Mutating a nanobody against a cyanobacterial DUF2358 protein

The target was a DUF2358 domain-containing protein from Cyanophyceae: MDILSTLREDYARFPENQTYSIYAEDMTFADPMMRVQGRKQYQDMIHFLATWFQNIRLELHEMEQQGQVIHTRWTMGWTAPLPWRPRVTVTGRSELMVNETGQINRQIDYWDCSRWDLLRQHLPWGA

The starting nanobody, numbered sequentially along its chain, was: QVQLVESGGGLVQAGGSLRLSCAASGFTLSSSFVAWYRQAPGKEREWVAAIRVALNIKRYADSVKGRFTISRDNAKNTVYLQMNSLKPEDTAVYYCNVWRFDDELMLLRYWGQGTQVTVSA

Here is the predicted structure of the unmutated complex.
């Protein structure tokens, strides 16, 4: 199964049953809130999200490979682990760089909002 | 300097009990997500239990439900894992793992050095 087909399946079932073998052992991940070094640490991040955030939904809008970079556009939503259970959504894009052995060695996520805008959605007044 | 120190490991007979401690320095655990992991030689690391410290919300792996209890002591900046009815298959190095937000609201992750638990038949 090629990497694009694998990513489409992984996005559709996120965070469940991700295919970590398509990532290089020394891969890096970054988004506006965090940075991860290594595939093991990336697995730990996914498990952390799945443990504490509920009703995680990842909707893939676009996926295109240009050279060695895969571009995705997506919307993710979750229910945060707070007493009032806020529903939070973020739309963004990813750049996934594929190395010479065909594995993803770097992923950078960009959000359409600031990290402050995202954190503000956690407030109880529902702005 | 941020530091996590696990303690309380040792050798115990099957059916016995141990209490592990994860003490933090350099930050407060009260706003953190704390987890215990374990790893036996030649095996993959396995998640055991977790606590959302601020809300006292706890999660357990099926293999330890009813035998292990995770708890907090905010005054001592420490999370505990009470392990009862220990079995030889619980033998492993136990690691404390913390996820927290810093003062700039960036998500950070820390690991302790581990503490050995050995359960003899």
């Amino acid at each position: 199964m090629d990497i694009l087909s694998t990513l489409r399946e992984d996005y559709a079932r996120f965070p469940e049953n991700q295919t970590y073998s398509i990532y290089a052992e020394d891969m890096t991940f970054a988004d506006p809130m965090m940075r991860v070094q290594g595939r093991k640490q990336y697995q730990d991040m996914i498990h952390f999200l799945a443990t504490w955030f509920q009703n995680i939904r990842l909707e893939l809008h676009e996926m295109e490979q240009q050279g060695q970079v895969i571009h995705t556009r997506w919307t993710m939503g979750w229910t945060a682990p707070l007493p009032w259970r806020p529903r939070v959504t973020v739309t963004g894009r990813s750049e996934l760089m594929v190395n010479e052995t065909g594995q993803i060695n770097r992923q950078i996520d960009y959000w359409d909002c600031s990290r402050w805008d995202l954190l503000r959605q956690h407030l109880p007044w529902g702005a | 300097q941020v530091q996590l120190v696990e303690s309380g490991g040792g050798l115990v007979q099957a059916g016995g009990s141990l209490r592990l401690s994860c003490a933090a320095s350099g930050f407060t655990l009260s706003s953190s997500f704390v987890a215990w992991y374990r790893q036996a030689p030649g095996k993959e690391r396995e998640w055991v239990a977790a606590i959302r410290v601020a809300l006292n919300i706890k999660r357990y792996a099926d293999s330890v439900k009813g035998r292990f209890t995770i708890s907090r002591d905010n005054a001592k900046n420490t999370v505990y894992l009470q392990m009862n009815s220990l079995k030889p298959e619980d033998t492993a190095v136990y690691y404390c793992n913390v996820w927290r937000f810093d003062d700039e609201l960036m998500l950070l992750r820390y690991w302790g050095q581990g503490t050995q638990v050995t359960v003899s038949a």

Every structure and binding outcome described here was computed rather than measured.

The first step, Arg52Asn in the binder's CDR2, appeared to improve predicted binding. Both side chains lay against the target's Trp52, so the contacts did not explain the gain, though a compact, neutral amide may fit beside that ring more easily than a long, charged arginine. Asn52 was kept.

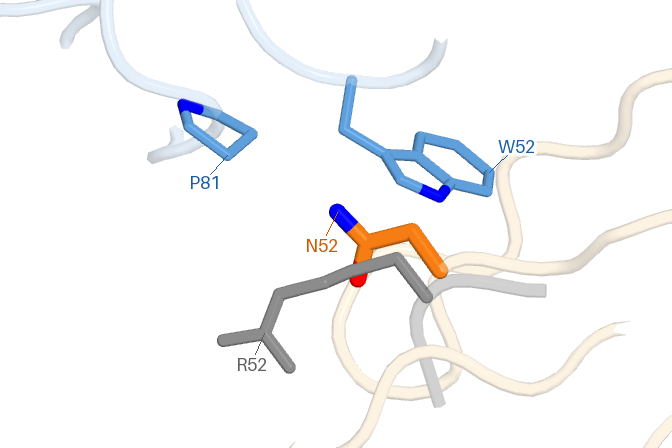
Arg52Asn beside target Trp52 and Pro81, with the old side chain in gray, the new one in orange and target residues in blue. Each close-up shows one of several predicted models, with close polar atoms joined by dashes; some don't hold up in repeat predictions, and the text doesn't count them.

With Phe33Leu + Ala50Ile, the binder was expected to bind far less tightly than the best design so far. Phe33 in CDR1 had nestled against target Phe48, Trp52 and Pro81, and Ala50 in CDR2 had touched the same tryptophan. The variant could not be placed reliably on the target. Losing the ring, crowding the alanine's site or both could have been responsible, and the pair was dropped.

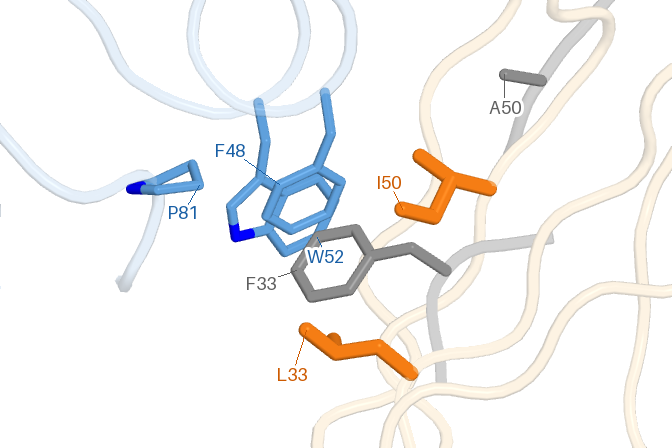
Phe33Leu + Ala50Ile, with target Phe48, Trp52 and Pro81.

The binder bearing Phe101Leu, in CDR3, was predicted to stick about as well as the best design so far. The phenylalanine had rested on target Met33, whereas leucine only grazed it, suggesting that close packing here contributed little. Phe101 stayed.

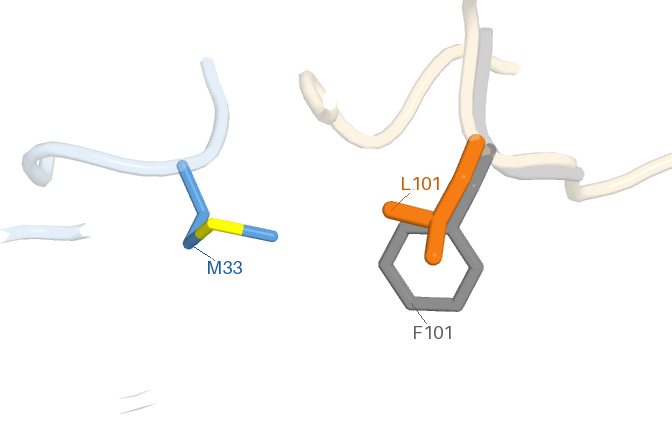
Phe101Leu beside target Met33.

The Asn52Ile variant bound worse in the predictions. Isoleucine kept the contact with target Trp52 and also reached Pro81, but the binder's Phe33 lost Pro81 and its Leu55 lost target Pro83. The branched side chain may have made room for itself at its neighbours' expense, and Asn52 remained.

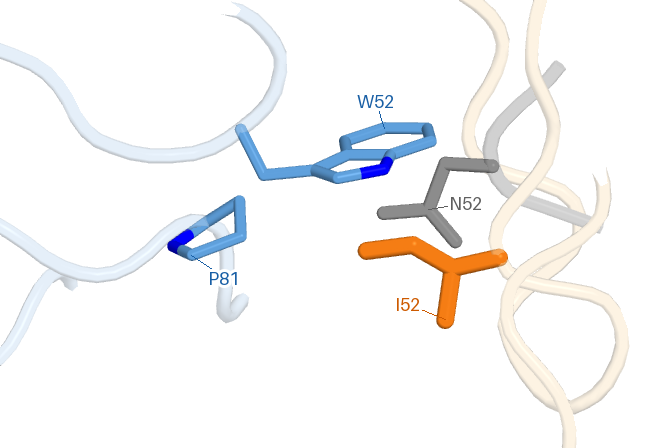
Asn52Ile, with target Trp52 and Pro81.

Against the best design so far, Phe33Leu alone lost heavily on predicted affinity. Leucine still met target Phe48 and Trp52 but no longer reached Pro81. The binder's Ile57 also left target Trp52, while its framework Trp47 picked up target Thr51. Hydrophobicity alone seemed insufficient, probably because a broad, flat ring fits this aromatic and proline surface better. The mutation was discarded.

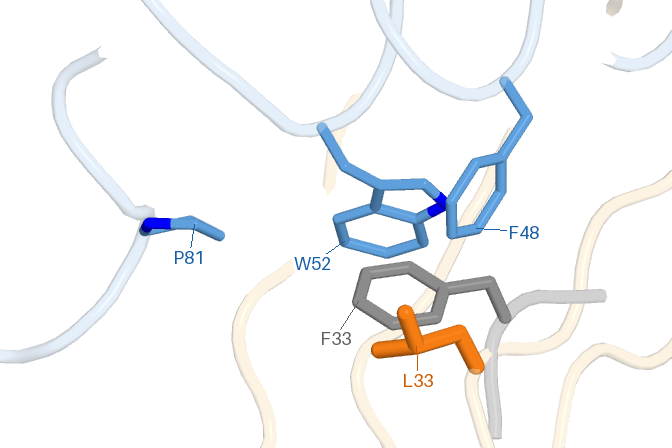
Phe33Leu among target Phe48, Trp52 and Pro81.

What Leu105Gly + Arg109Met did to modelled binding was leave it much as it was, and this CDR3 pair was not adopted. Leu105 had touched target Leu119 and hydrogen-bonded through its backbone to Arg115; glycine merely brushed Met33 and Arg115. Arg109 had lain against target Val36 and Gln41, hydrogen-bonding to Gln41 and the Arg35 backbone; methionine simply leaned on Gln41 and Asp44. Elsewhere, contacts formed with target His47 and Met34, while others with Pro81 and Pro83 disappeared, along with binder Arg45's salt bridge to Asp44. The tie could have concealed opposing effects.

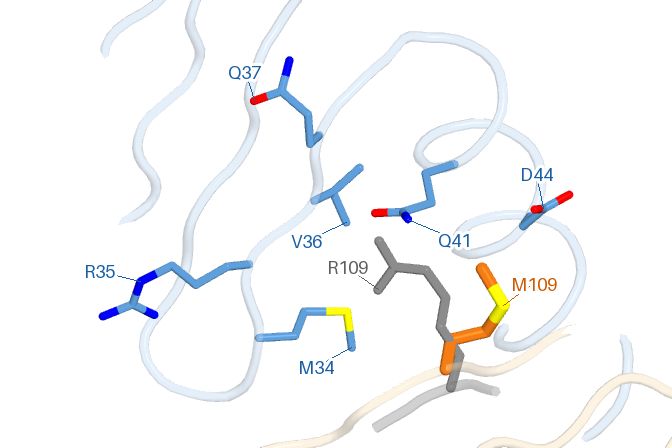
Arg109Met, with target residues including Arg35, Val36, Gln41 and Asp44.

Phe33Ser appeared to impair predicted binding severely. Serine hydrogen-bonded to target Trp52 but gave up the ring's packing against Phe48, Trp52 and Pro81, and binder Leu55 slipped off target Pro83. Even with a new salt bridge from binder Arg109 to target Asp44, polar contacts seemed a poor exchange for buried nonpolar surface. Phe33 was retained.

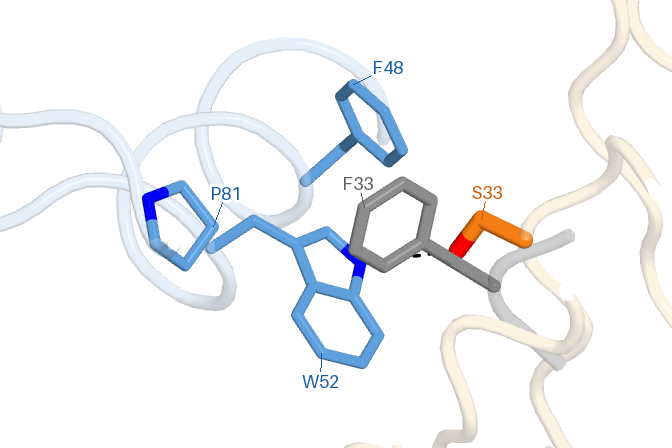
Phe33Ser, with target Phe48, Trp52 and Pro81.

With Ala50Ser + Leu107Asp, the binder was expected to bind much less tightly, and no dependable complex emerged. Ala50 had sat against target Trp52, while Leu107 in CDR3 had covered target Met34 and paired its backbone with that of Met33. Both mutations put polar groups at nonpolar contacts, where shedding water is costly, but their effects could not be separated. Neither was kept.

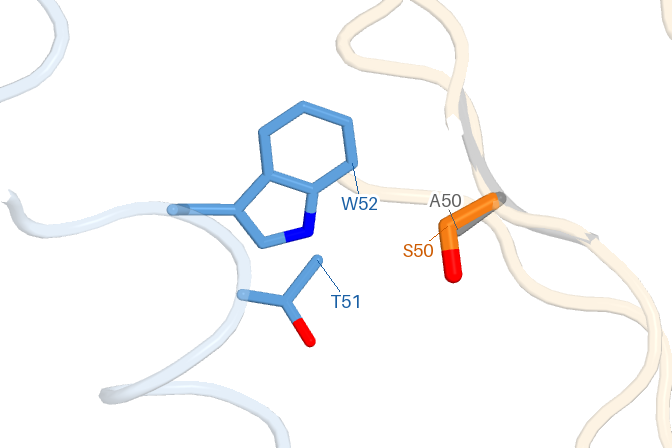
Ala50Ser beside target Thr51 and Trp52, with the variant laid onto the earlier design's pose.

The binder bearing Phe33Glu + Ala50Val was predicted to stick far worse than the best design so far and was set aside. Its position on the target was too uncertain to read new contacts. A carboxylate would plausibly suit target Phe48, Trp52 and Pro81 much less than the ring had, although valine's extra bulk beside Trp52 may also have mattered.

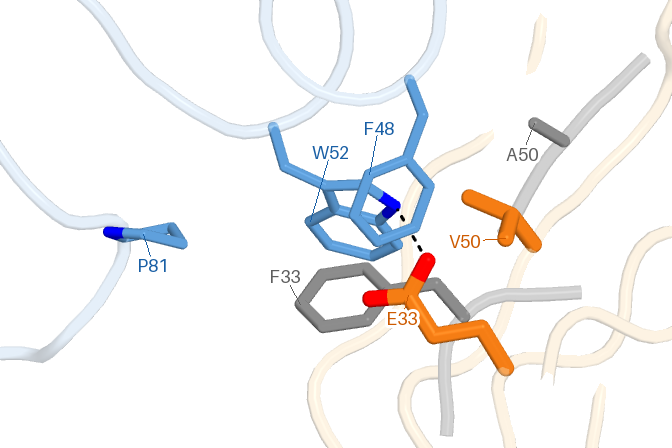
Phe33Glu + Ala50Val, with target Phe48, Trp52 and Pro81.

The Arg109Met variant, this time with Leu105 intact, was computed to bind better and was carried forward. Methionine stayed against target Gln41 while giving up arginine's hydrogen bonds and its contact with Val36. Two binder framework residues gained hydrogen bonds, Tyr37 to target His47 and Trp111 to target Asp44, so the neutral side chain may have let the framework settle more favorably. In hindsight, Leu105Gly had probably cancelled this benefit in the earlier pair.

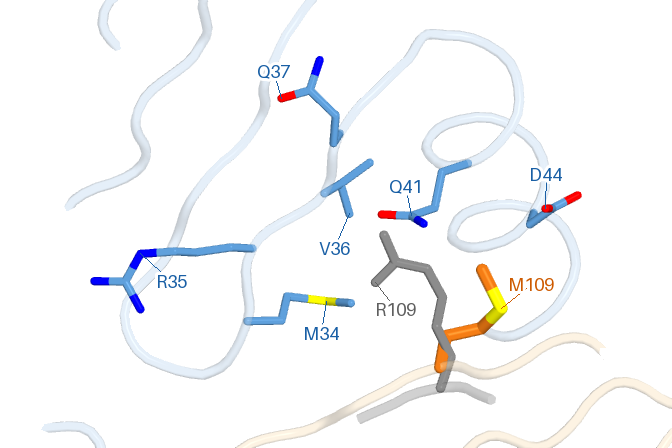
Arg109Met alone, with target residues including Arg35, Val36, Gln41 and Asp44.

Against the best design so far, Ser32Ala + Leu55Phe won on predicted affinity, and both mutations were kept. Position 32 in CDR1 had no consistent target contact before or after. In CDR2, Phe55 lay on target Leu82 and Pro83, as leucine had by then. Binder Asn52 gained a hydrogen bond to the target's Pro81 backbone, and binder Trp47 met target Thr51. The larger ring may have covered this nonpolar loop better, but neither mutation was tested alone.

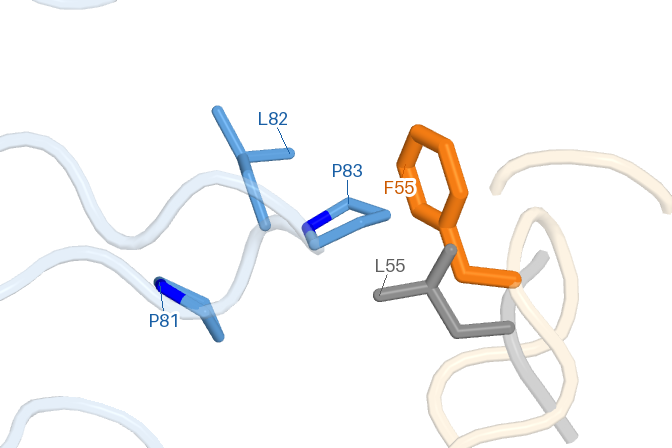
Leu55Phe beside target Pro81, Leu82 and Pro83.

The effect of Phe55Tyr + Leu105Phe was to leave computed binding about the same. Tyr55 still rested on target Leu82 and Pro83. Phe105, like the leucine it replaced, touched Trp116 and Leu119 on a target helix and bonded through its backbone to Arg115. Both sites seemed to tolerate these larger side chains, but the pair was not taken up.

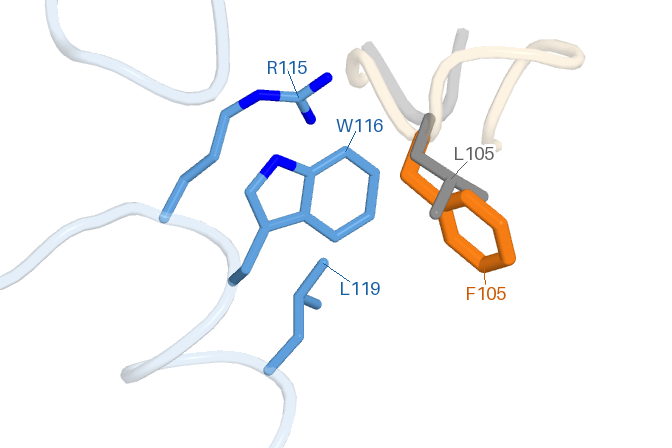
Leu105Phe, with target Arg115, Trp116 and Leu119.

Phe33Gln + Leu107Asn appeared to weaken predicted binding greatly, leaving no trustworthy arrangement of the two proteins. Amides replaced both the ring that had met target Phe48, Trp52 and Pro81 and the leucine that had covered Met34. Lost hydrophobic packing was a likely cause, though each mutation's share was unknown, and both were dropped.

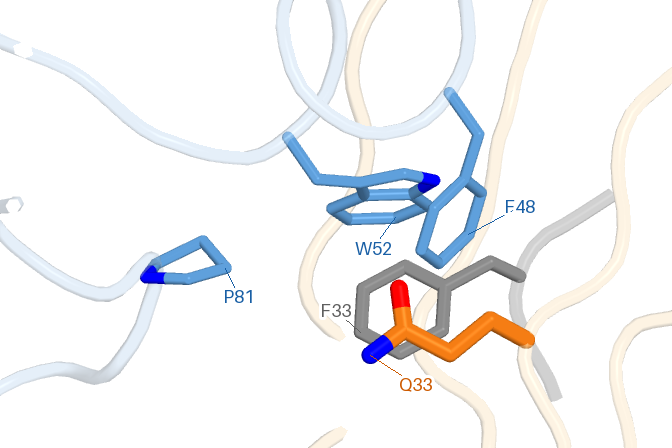
Phe33Gln, with target Phe48, Trp52 and Pro81.

With Arg59Tyr + Leu107Tyr, the binder was expected to bind less tightly. Tyr59 in CDR2 preserved arginine's contact with target Trp52 and added a hydrogen bond to Gln54. Tyr107 kept the backbone bond to target Met33 and the packing on Met34, and also reached Phe48. These richer contacts did not account for the loss, and the pair was rejected.

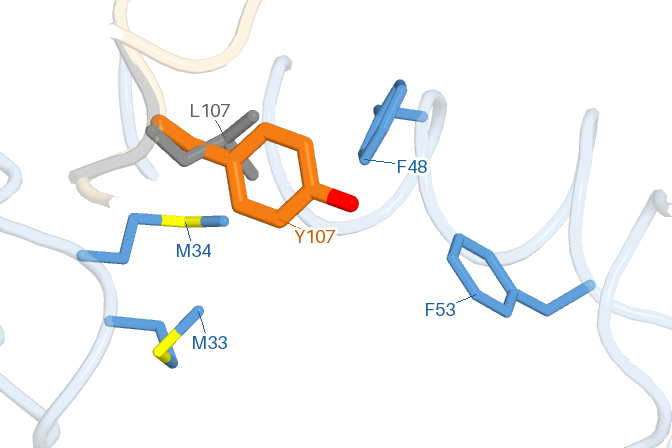
Leu107Tyr among target Met33, Met34, Phe48 and Phe53.

The binder bearing Phe101Trp was predicted to hold on about as well as the best design so far. Tryptophan lay on target Met33 just as phenylalanine had, while binder Ile57 and Met106 picked up target Leu82 and Pro32, respectively. Taken with the leucine step, this suggested that size mattered little among these hydrophobic side chains. Phe101 stayed.

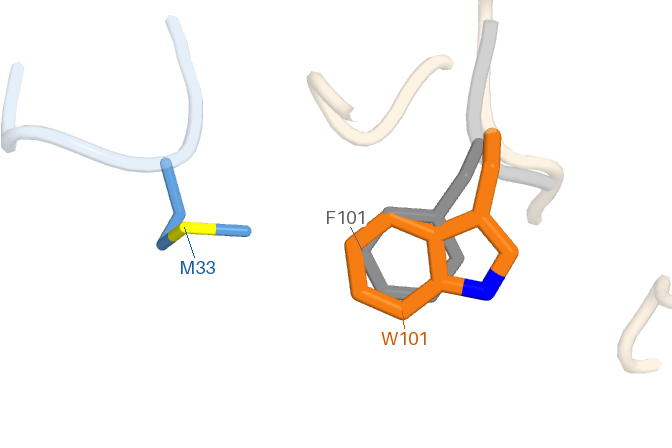
Phe101Trp beside target Met33.

The best design overall carried Ser32Ala + Arg52Asn + Leu55Phe + Arg109Met and was predicted to bind far better than the start, with a confidently modelled interface. Its sequence was: QVQLVESGGGLVQAGGSLRLSCAASGFTLSSAFVAWYRQAPGKEREWVAAINVAFNIKRYADSVKGRFTISRDNAKNTVYLQMNSLKPEDTAVYYCNVWRFDDELMLLMYWGQGTQVTVSA

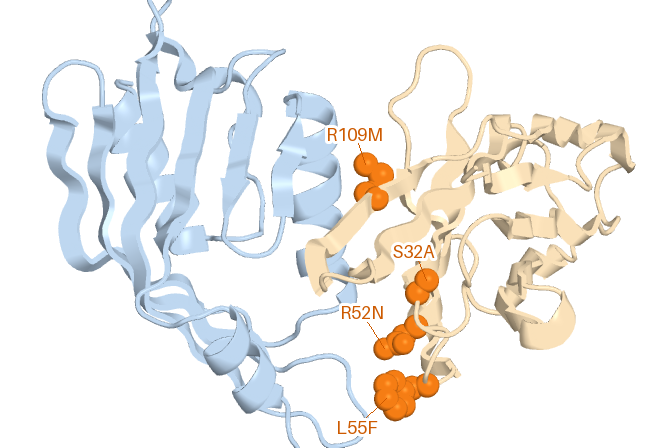
The final complex, with the target in pale blue, the binder in pale orange and side chains that differ from the start as orange spheres.

The predictions favored a binder that covered the target's Phe48, Trp52 and the loop from Pro81 to Pro83. The clearest requirement was the binder's Phe33, which even leucine could not replace. Around it they favored asparagine over arginine or isoleucine at 52, and an aromatic ring at 55, whose benefit was seen only together with Ala32. Alanine remained the safest choice at 50, although it was never changed alone.

In CDR3, they favored hydrophobic side chains against target Met33 and Met34, supplied by Leu107, a tolerant position 101 and the unmutated Trp99 and Met106, with backbone hydrogen bonds to target Met33 and Arg115. Leucine or phenylalanine suited binder position 105, and methionine outdid arginine at 109. The changes to avoid were removing the ring at binder position 33 and, on the evidence of paired mutations only, putting polar groups at 107. Extra hydrogen bonds or salt bridges were no guarantee of tighter predicted binding.